An isoleucine near the start of a strand, just past a short alanine-rich loop, stands out among small and polar neighbours on the target, a CsgH-like domain-containing protein from Oricola. The binder is a 120-residue nanobody.

Target sequence: MASGALAQSQVQILCEARIERAGDMLDIHGWVQTDQPATVDYTMTVTTIAAANIGSTAQRGTISLDPNTPQRTSQVTVNVTEDGFYEAELDARERLTGNSCSSKATSQGQ

Starting nanobody: QVQLQESGGGLVQAGGSLRLSCAASGSSFTILVSGWYRQAPGKQRELLASISRLGYAYYADSVKDRFTISRDNAKNTVYLQINSLKPEDTAVYYCNSFISSEDRPLGSYWGQGTQVTVSS

The two are predicted to dock like this:
């Protein structure tokens, strides 16, 4: 390499999965932020355990971010049942340097 | 291609125990949630126990004193320990798992079932 070796461009990525109760519904979504302009691909995986069944679904999306401007992912809305347990996992990856972020939430406040 | 295979069933005396296994064949998978069900002839399939990726476990009231679900993520295997078996536990036992990987979309998979027969 030349003596002025290429500076590595790093994109910091932050993310948070959230499960918020609104009455009889849960709103499951995420927030993504980068410190530079970036395109971010994300997957939100939602898992359900209930008395009669189990389930899991995934939503994917792509967000173009301005620096330090958090954006909300698409959302999943589910009915709250008394015996239901929900897990959410947000996985996000920015395209320029390949940095990633993962965040988890459960319907019990974690 | 992902396939689930149950094993560990068989004929057992009342009061006995069995350990059922549900193994996912292949590589590079994540099991997101698994459940063990059973179905006796002429009856609806019922959920007995389930376990999430983060370790939350659920048990139906009819079995929670006698059955234990667990998972080994390194082996992609989910287990059901079934103790103090009664003749009414006789059924085909099925596992259901929701599985994802980097190369394929999330999917729901069922095994072919394993027969448990409890003699009095």
């Amino acid at each position: 390499m030349a003596s002025g070796a290429l500076a590595q461009s790093q994109v910091q990525i932050l993310c948070e999965a959230r499960i918020e109760r609104a009455g009889d519904m849960l709103d499951i979504h995420g927030w993504v932020q980068t410190d530079q302009p970036a395109t971010v691909d994300y997957t939100m995986t939602v898992t359900t355990i209930a008395a009669a069944n189990i389930g899991s679904t995934a939503q994917r999306g792509t967000i173009s971010l301005d620096p330090n401007t958090p954006q909300r992912t698409s959302q999943v809305t589910v009915n709250v049942t008394e015996d239901g347990f929900y897990e959410a996992e947000l996985d996000a990856r920015e395209r320029l340097t390949g940095n990633s972020c993962s965040s988890k939430a459960t319907s019990q406040g974690q | 291609q992902v396939q689930l295979q149950e094993s560990g069933g068989g004929l057992v005396q009342a009061g006995g125990s069995l350990r059922l296994s549900c193994a996912a064949s292949g590589s590079s998978f994540t099991i997101l949630v698994s459940g063990w069900y059973r179905q006796a002839p002429g009856k609806q399939r019922e959920l007995l126990a389930s376990i999430s990726r983060l370790g939350y476990a659920y048990y139906a009231d009819s079995v929670k004193d006698r059955f234990t679900i667990s998972r080994d993520n390194a082996k992609n295997t989910v287990y059901l320990q079934i103790n103090s078996l009664k003749p009414e536990d006789t059924a085909v036992y099925y596992c259901n798992s929701f599985i994802s990987s980097e190369d394929r979309p999330l999917g729901s998979y069922w095994g072919q079932g394993t027969q448990v027969t409890v003699s009095s």

All structures and binding effects here are computational estimates, still to be confirmed by experiment. Numbering runs sequentially along each chain, without an antibody scheme. Every replacement is in the binder, and each variant is compared with the template, the best design up to that point.

## Variant 1

What happens with arginine in place of Ser52, leucine in place of Phe98 and glutamine in place of Leu106?

Result: Binding is predicted to be far worse, and no reliable pose emerges. In the template, Ser52 in CDR2 hydrogen-bonds to target Glu87, while Phe98 and Leu106 in CDR3 cover the target strand from Ile54 to Thr57. Any of the three could be responsible.

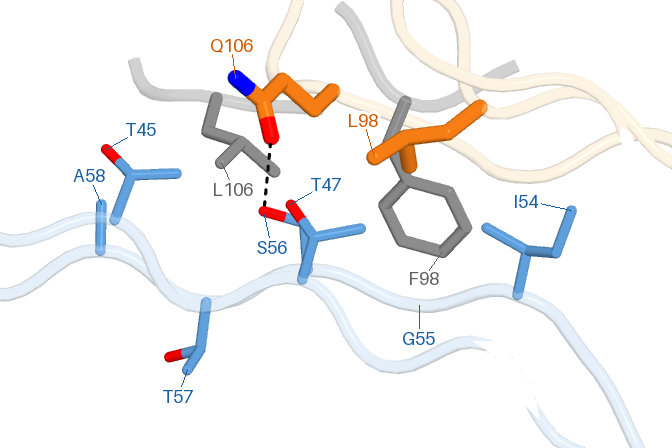
Leucine at 98 and glutamine at 106 near target Ile54 to Thr57, with old side chains gray, new ones orange and target residues blue. Throughout, dashed lines are the polar contacts of just the one model drawn; the text counts only contacts that most of the models share.

## Variant 2

How does the binder fare with histidine in place of Val33, phenylalanine in place of Tyr58 and phenylalanine in place of Leu106?

Result: The set is predicted to diminish binding sharply, leaving no dependable pose. Val33 in CDR1 normally nestles among target Thr47, Ile49 and Ile54. A larger, polar ring may fit poorly there, though its effect is not isolated.

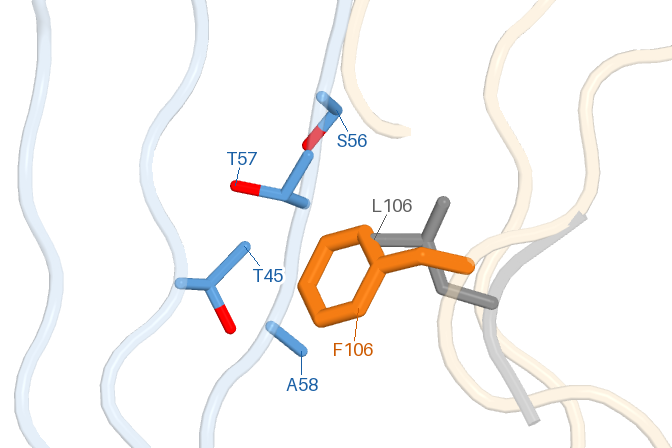
Phenylalanine at 106, laid onto the earlier design's pose, beside target Ser56, Thr57 and Ala58.

## Variant 3

What follows from tryptophan in place of Tyr58, leucine in place of Phe98 and arginine in place of Leu106?

Result: This variant is predicted to bind much worse, again without a trustworthy pose. Tyr58 in CDR2 had rested on target Ile49 and Ala51. All three variants so far remove Leu106 and two remove Phe98, which casts suspicion on the CDR3 packing without proving it.

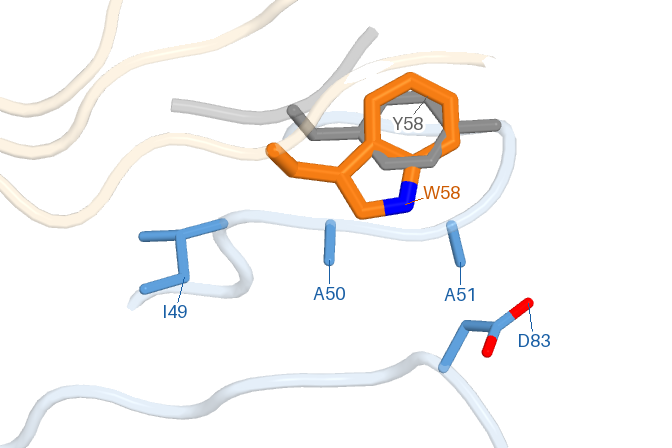
Tryptophan at 58 near target Ile49, Ala50 and Ala51.

## Variant 4

What about lysine in place of each of Arg53, Ala57 and Arg104?

Result: The trio is predicted to boost binding and becomes the template. Lys53 in CDR2 keeps the salt bridge that arginine made with target Glu89. Binder positions 57 and 104 have no steady contact before or after, so the contacts do not explain the gain.

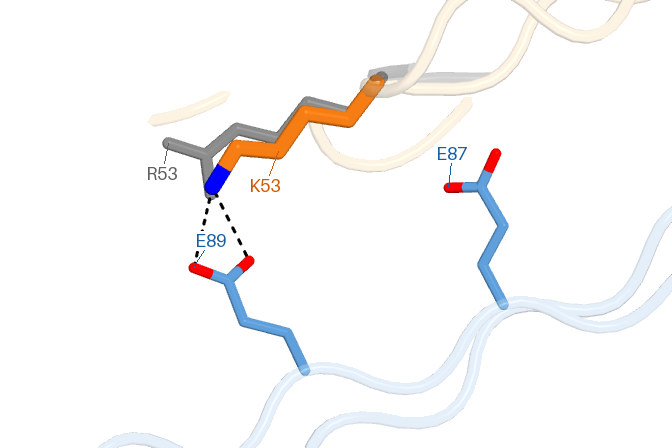
Lysine at 53 with target Glu87 and Glu89.

## Variant 5

What comes of tryptophan in place of Gly35, leucine in place of Tyr56 and glutamate in place of Tyr58?

Result: Predicted binding is far worse, and the model cannot place the binder with confidence. The two tyrosines had flanked target Ile49, with Tyr56 also reaching target Phe85 and Gln108. Losing that cover may matter, as may forcing tryptophan into the spot where Gly35 grazed target Ile54.

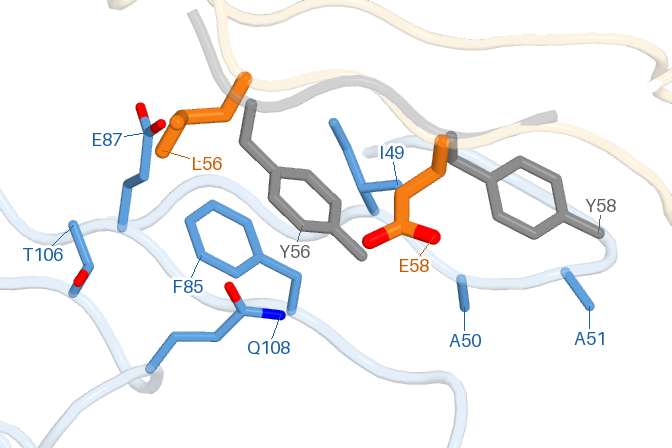
Leucine at 56 and glutamate at 58, laid onto the earlier design's pose, near target Ile49, Ala51 and Phe85.

## Variant 6

How do arginine in place of Leu32, lysine in place of Ile51 and serine in place of Gly55 affect the design?

Result: Together they are predicted to diminish binding. Arg32 in CDR1 stays on target Thr45 and trades leucine's contact with target Ser56 for a salt bridge to target Glu89. Lys51 only brushes target Ile49, as isoleucine did, and Ser55 makes no lasting contact. Position 51 usually faces a nanobody's core, so a charge there might outweigh the new bridge.

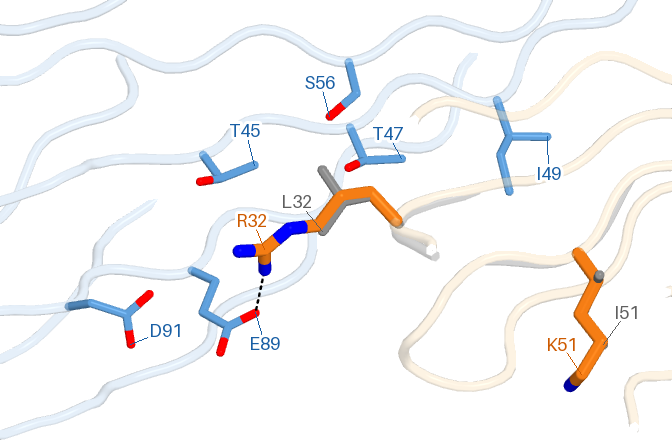
Arginine at 32 and lysine at 51 near target Thr45, Ile49 and Glu89.

## Variant 7

What does tyrosine in place of Asn96 do?

Result: The binder is predicted to bind worse. At the base of CDR3, tyrosine packs against target Ile54, which asparagine touched only lightly in the template. However, binder Val33 loses target Ile49, suggesting that the added bulk shifts an existing fit.

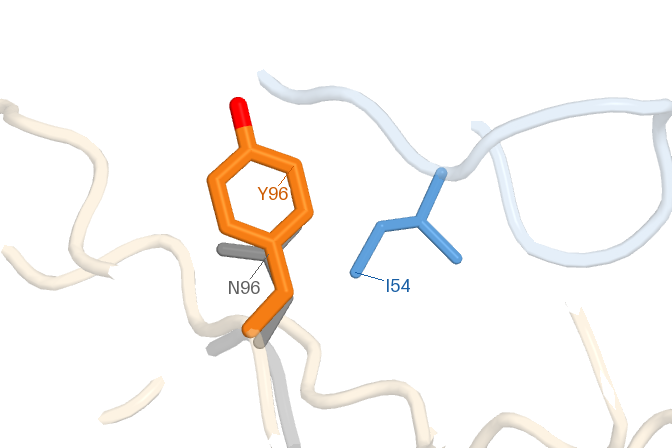
Tyrosine at 96 next to target Ile54.

## Variant 8

And phenylalanine in place of Leu54?

Result: Predicted binding is essentially unchanged, and the template stays. The CDR2 ring keeps leucine's contacts with target Glu87 and Lys104 and adds Glu89. The binder's framework gains contacts, but its Val33 and Tyr56 slip off target Ile49, so gains and losses may cancel.

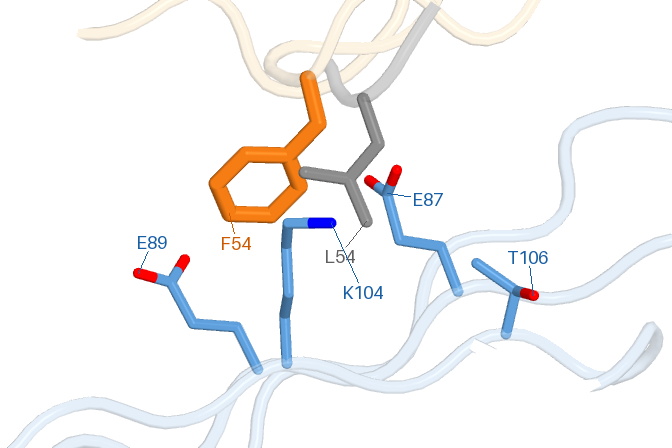
Phenylalanine at 54 beside target Glu87, Glu89 and Lys104.

## Variant 9

What is the effect of phenylalanine in place of Lys53?

Result: This single replacement is predicted to diminish binding greatly. The salt bridge to target Glu89 disappears, the ring hardly reaches target Glu87, and binder Leu32 loses target Ser56. This acidic patch appears to favor a positive partner at 53.

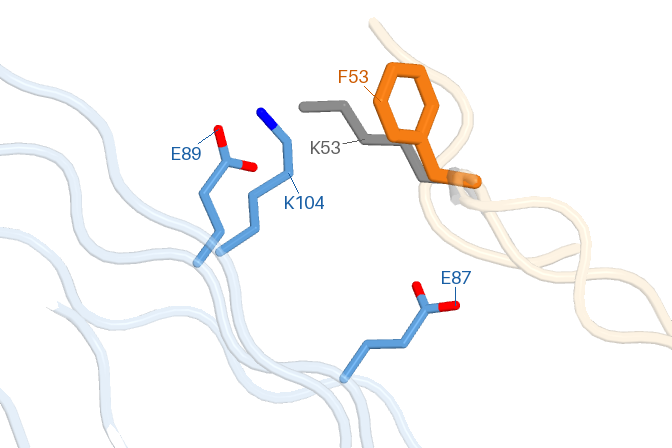
Phenylalanine at 53 near target Glu87 and Glu89.

## Variant 10

What happens with leucine in place of Val33, threonine in place of Ser52 and arginine in place of Leu54?

Result: The combination is predicted to bind worse. Leu33 keeps valine's contacts, but Thr52 lacks serine's hydrogen bond to target Glu87. Arg54 forms salt bridges with target Glu87 and Glu89 while lying close to the like charge of target Lys104. That repulsion and the lost bond may offset the bridges.

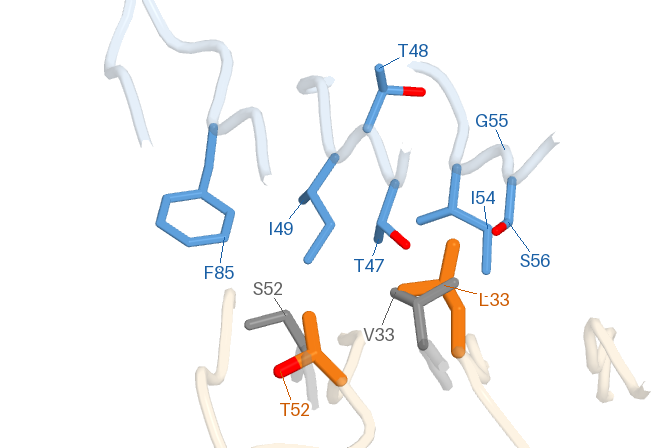
Leucine at 33 and threonine at 52 near target Thr47, Ile49 and Ile54.

## Variant 11

How does alanine in place of Phe98 turn out?

Result: It is predicted to bind far worse. The ring spanned target Ile54, Gly55 and Ser56, whereas alanine reaches only Gly55, and binder Val33 loses target Ile49. Glycine leaves a strand's backbone exposed, which probably suits a broad, flat side chain.

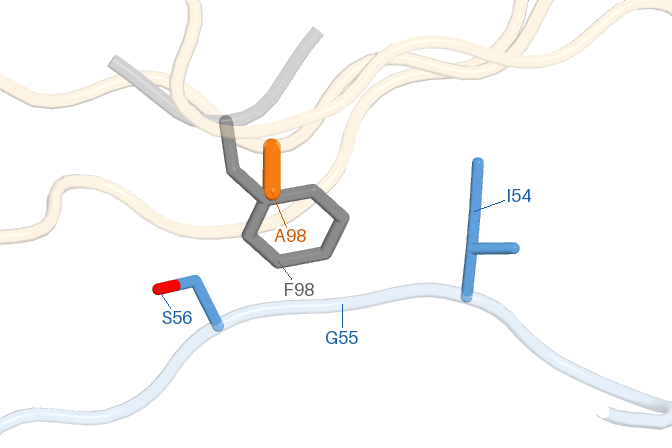
Alanine at 98 facing target Ile54, Gly55 and Ser56.

## Variant 12

What about tyrosine in place of Ser34, asparagine in place of Gly35 and glutamate in place of Leu106?

Result: These replacements are predicted to diminish binding. Glu106 exchanges packing on target Ser56 and Thr57 for a salt bridge with target Arg60. Tyr34 has no steady contact, Asn35 only skims target Ile54, and binder Val33 loses both target isoleucines. An exposed ion pair may be poor compensation for that packing.

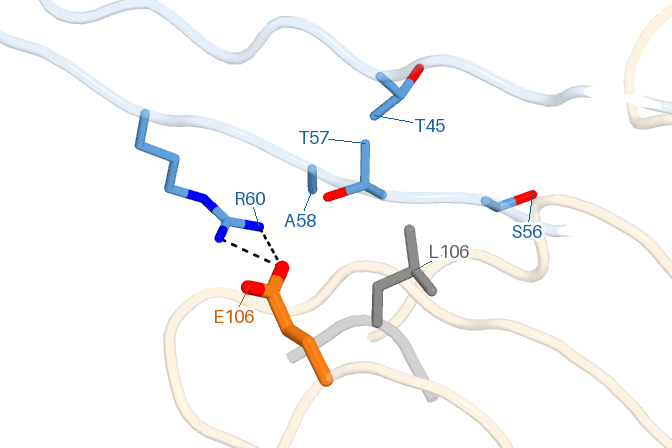
Glutamate at 106 near target Ser56, Thr57 and Arg60.

## Variant 13

What does serine in place of Phe98 do?

Result: Binding is predicted to be worse. Serine leaves target Ile54 and only grazes Gly55 and Ser56, while binder framework residue Leu47 loses target Ala52 and Asn53. A small side chain again seems unable to cover the strand, though the contacts do not show why serine costs less than alanine.

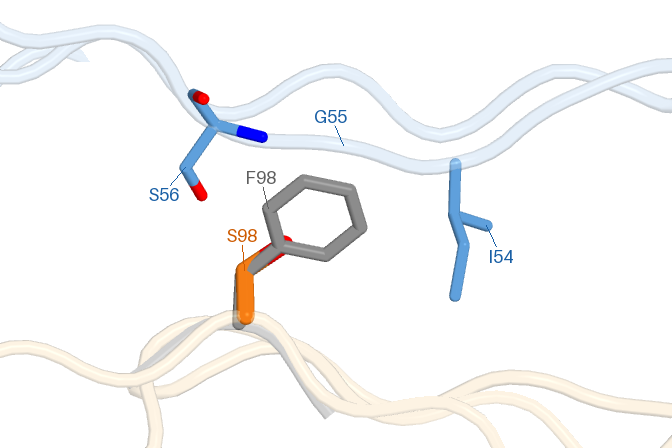
Serine at 98 facing target Ile54, Gly55 and Ser56.

## Variant 14

What follows from isoleucine in place of Ser100?

Result: This variant is predicted to bind better and takes over as the template. Serine had no steady contact, whereas isoleucine lies against target Arg60, whose long side chain offers a partly nonpolar surface. The backbone of binder Ser101 also hydrogen-bonds to that arginine, and binder Leu106 reaches target Ala58. CDR3 seems to extend its hold without giving anything up.

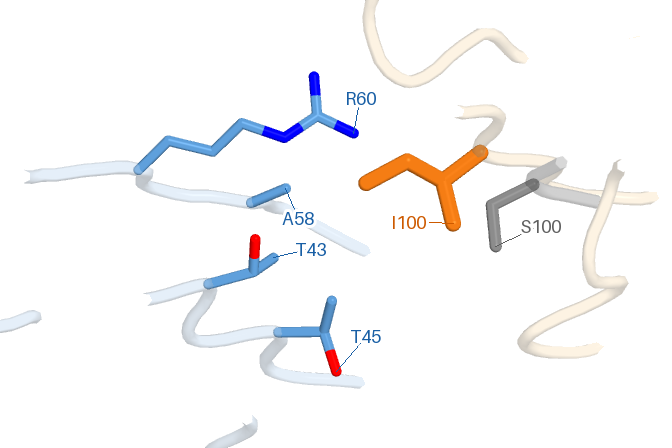
Isoleucine at 100 near target Ala58 and Arg60.

## Variant 15

How does tryptophan in place of Tyr58 fare by itself?

Result: Predicted binding stays about level, so tyrosine remains. Tryptophan covers the same target residues, Ile49 and Ala51. This suggests that the loss in variant 3 came mainly from its CDR3 replacements.

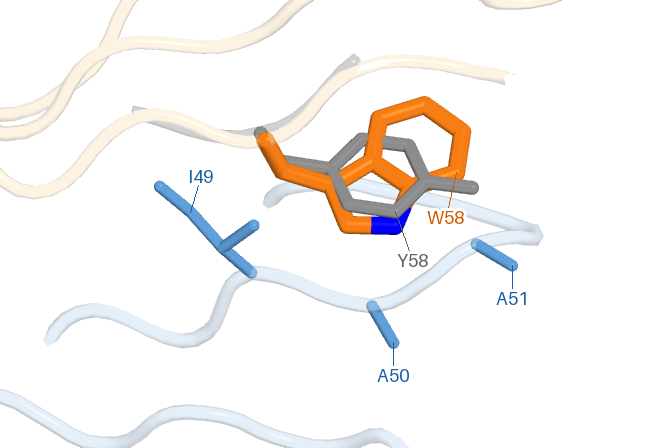
Tryptophan at 58 beside target Ile49, Ala50 and Ala51.

## Variant 16

What comes of proline in place of Lys53, phenylalanine in place of Tyr56 and histidine in place of Phe98?

Result: The set is predicted to diminish binding severely. Pro53 touches target Thr47 but cannot bridge to target Glu89. His98 hydrogen-bonds to the backbone of target Ser56 yet leaves target Ile54. Phe56 keeps tyrosine's contacts, so the other two replacements are the likelier causes.

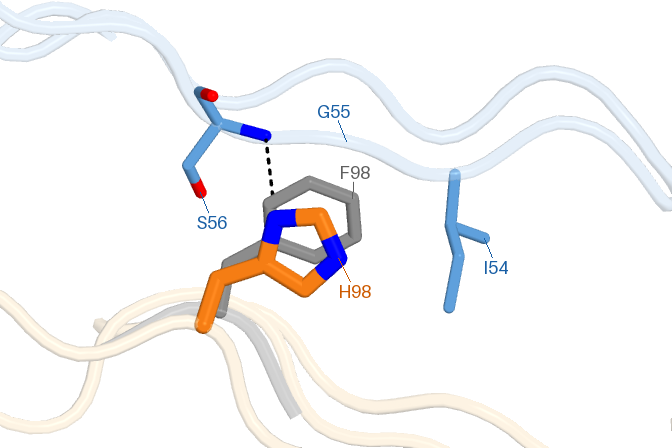
Histidine at 98 with target Ile54, Gly55 and Ser56.

## Variant 17

What happens with lysine in place of Leu32, phenylalanine in place of Leu54 and isoleucine in place of Pro105?

Result: They are predicted to boost binding, and all three enter the template. Lys32 gives up target Ser56 but still packs against target Thr45, now with a hydrogen bond, and forms a salt bridge with target Glu89. Phe54 adds packing on that glutamate, and Ile105 lightly touches target Arg60, which loses its bond to binder Ser101. Since Phe54 alone was neutral earlier, Lys32 is a plausible contributor, but no variant isolates it.

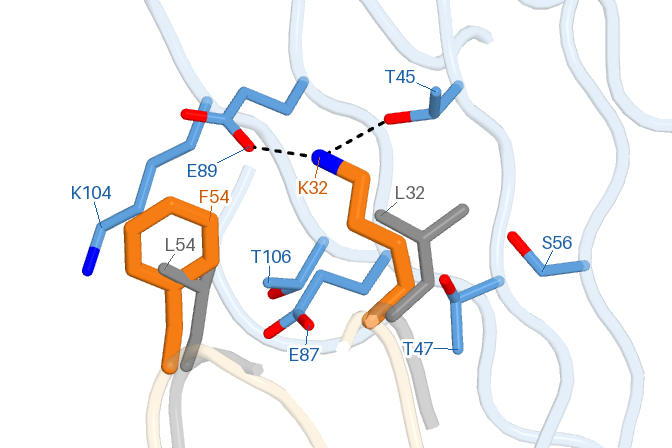
Lysine at 32 and phenylalanine at 54 near target Thr45, Glu87, Glu89 and Lys104.

## Variant 18

What about arginine in place of Lys32, isoleucine in place of Val33 and histidine in place of Phe98?

Result: The variant is predicted to bind worse. Arg32 retains the bridge to target Glu89 but not the hydrogen bond to target Thr45. Ile33 and His98 keep their predecessors' contacts, and histidine adds a hydrogen bond to target Ser56. The missing Thr45 bond or the more polar ring could be the cost.

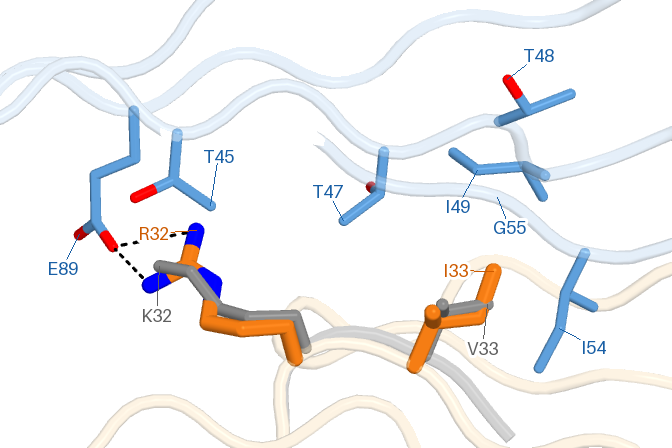
Isoleucine at 33 and arginine at 32 near target Thr45, Ile49, Ile54 and Glu89.

## Variant 19

What is the effect of glycine in place of Tyr58, glycine in place of Lys104 and threonine in place of Ile105?

Result: Predicted binding barely changes, and the template is kept. Gly58 abandons target Ile49 and Ala51. Binder Lys104, which by now packs against target Thr43 and Arg60, shrinks to a faint touch on Arg60, and Thr105 makes no steady contact. These contacts appear dispensable, unless opposing effects cancel.

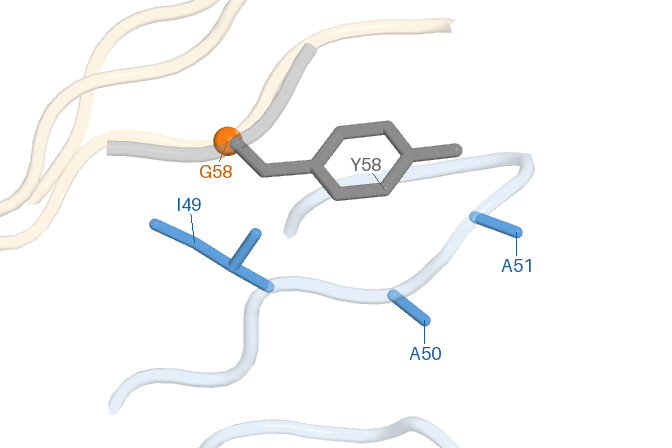
Glycine at 58 near target Ile49, Ala50 and Ala51.

## The best design

Variant 17 is the best overall, with a confidently modelled interface and far better predicted binding than the start. It carries Lys32, Lys53, Phe54, Lys57, Ile100, Lys104 and Ile105.

Final nanobody: QVQLQESGGGLVQAGGSLRLSCAASGSSFTIKVSGWYRQAPGKQRELLASISKFGYKYYADSVKDRFTISRDNAKNTVYLQINSLKPEDTAVYYCNSFIISEDKILGSYWGQGTQVTVSS

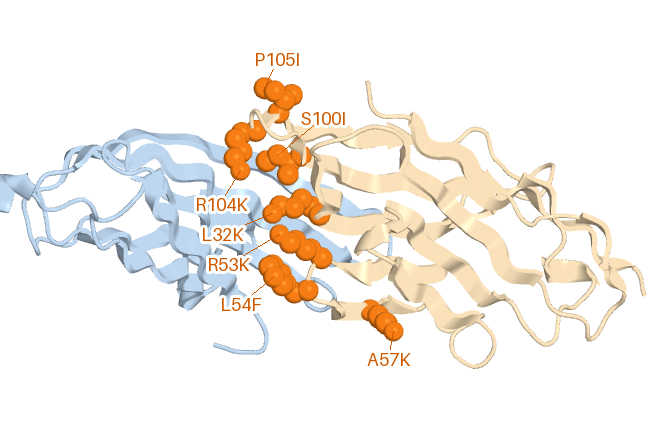
The whole final complex, with the target pale blue, the binder pale orange and side chains that differ from the start as orange spheres.

## What this target wants

The predictions favor phenylalanine at binder position 98, lying over target Ile54 to Ser56, and a positive side chain at 53, paired with target Glu89. Single replacements support both. Isoleucine at 100 also helps, although its contact with target Arg60 is not a steady feature of the final model.

With less certainty, they favor lysine at 32 between target Thr45 and Glu89, a compact valine at 33 between the target's Ile49 and Ile54, serine at 52 for target Glu87, an aromatic ring at 56 over target Ile49 and Phe85, and leucine at 106 along target Ser56 to Ala58. Binder position 54 accepts leucine or phenylalanine, and 58 tolerates very different sizes.

They disfavor shrinking Phe98, removing the charge at 53 and adding bulk at 96. Variants whose new salt bridges come with a buried charge, a nearby like charge or substantial lost packing are also predicted to bind worse.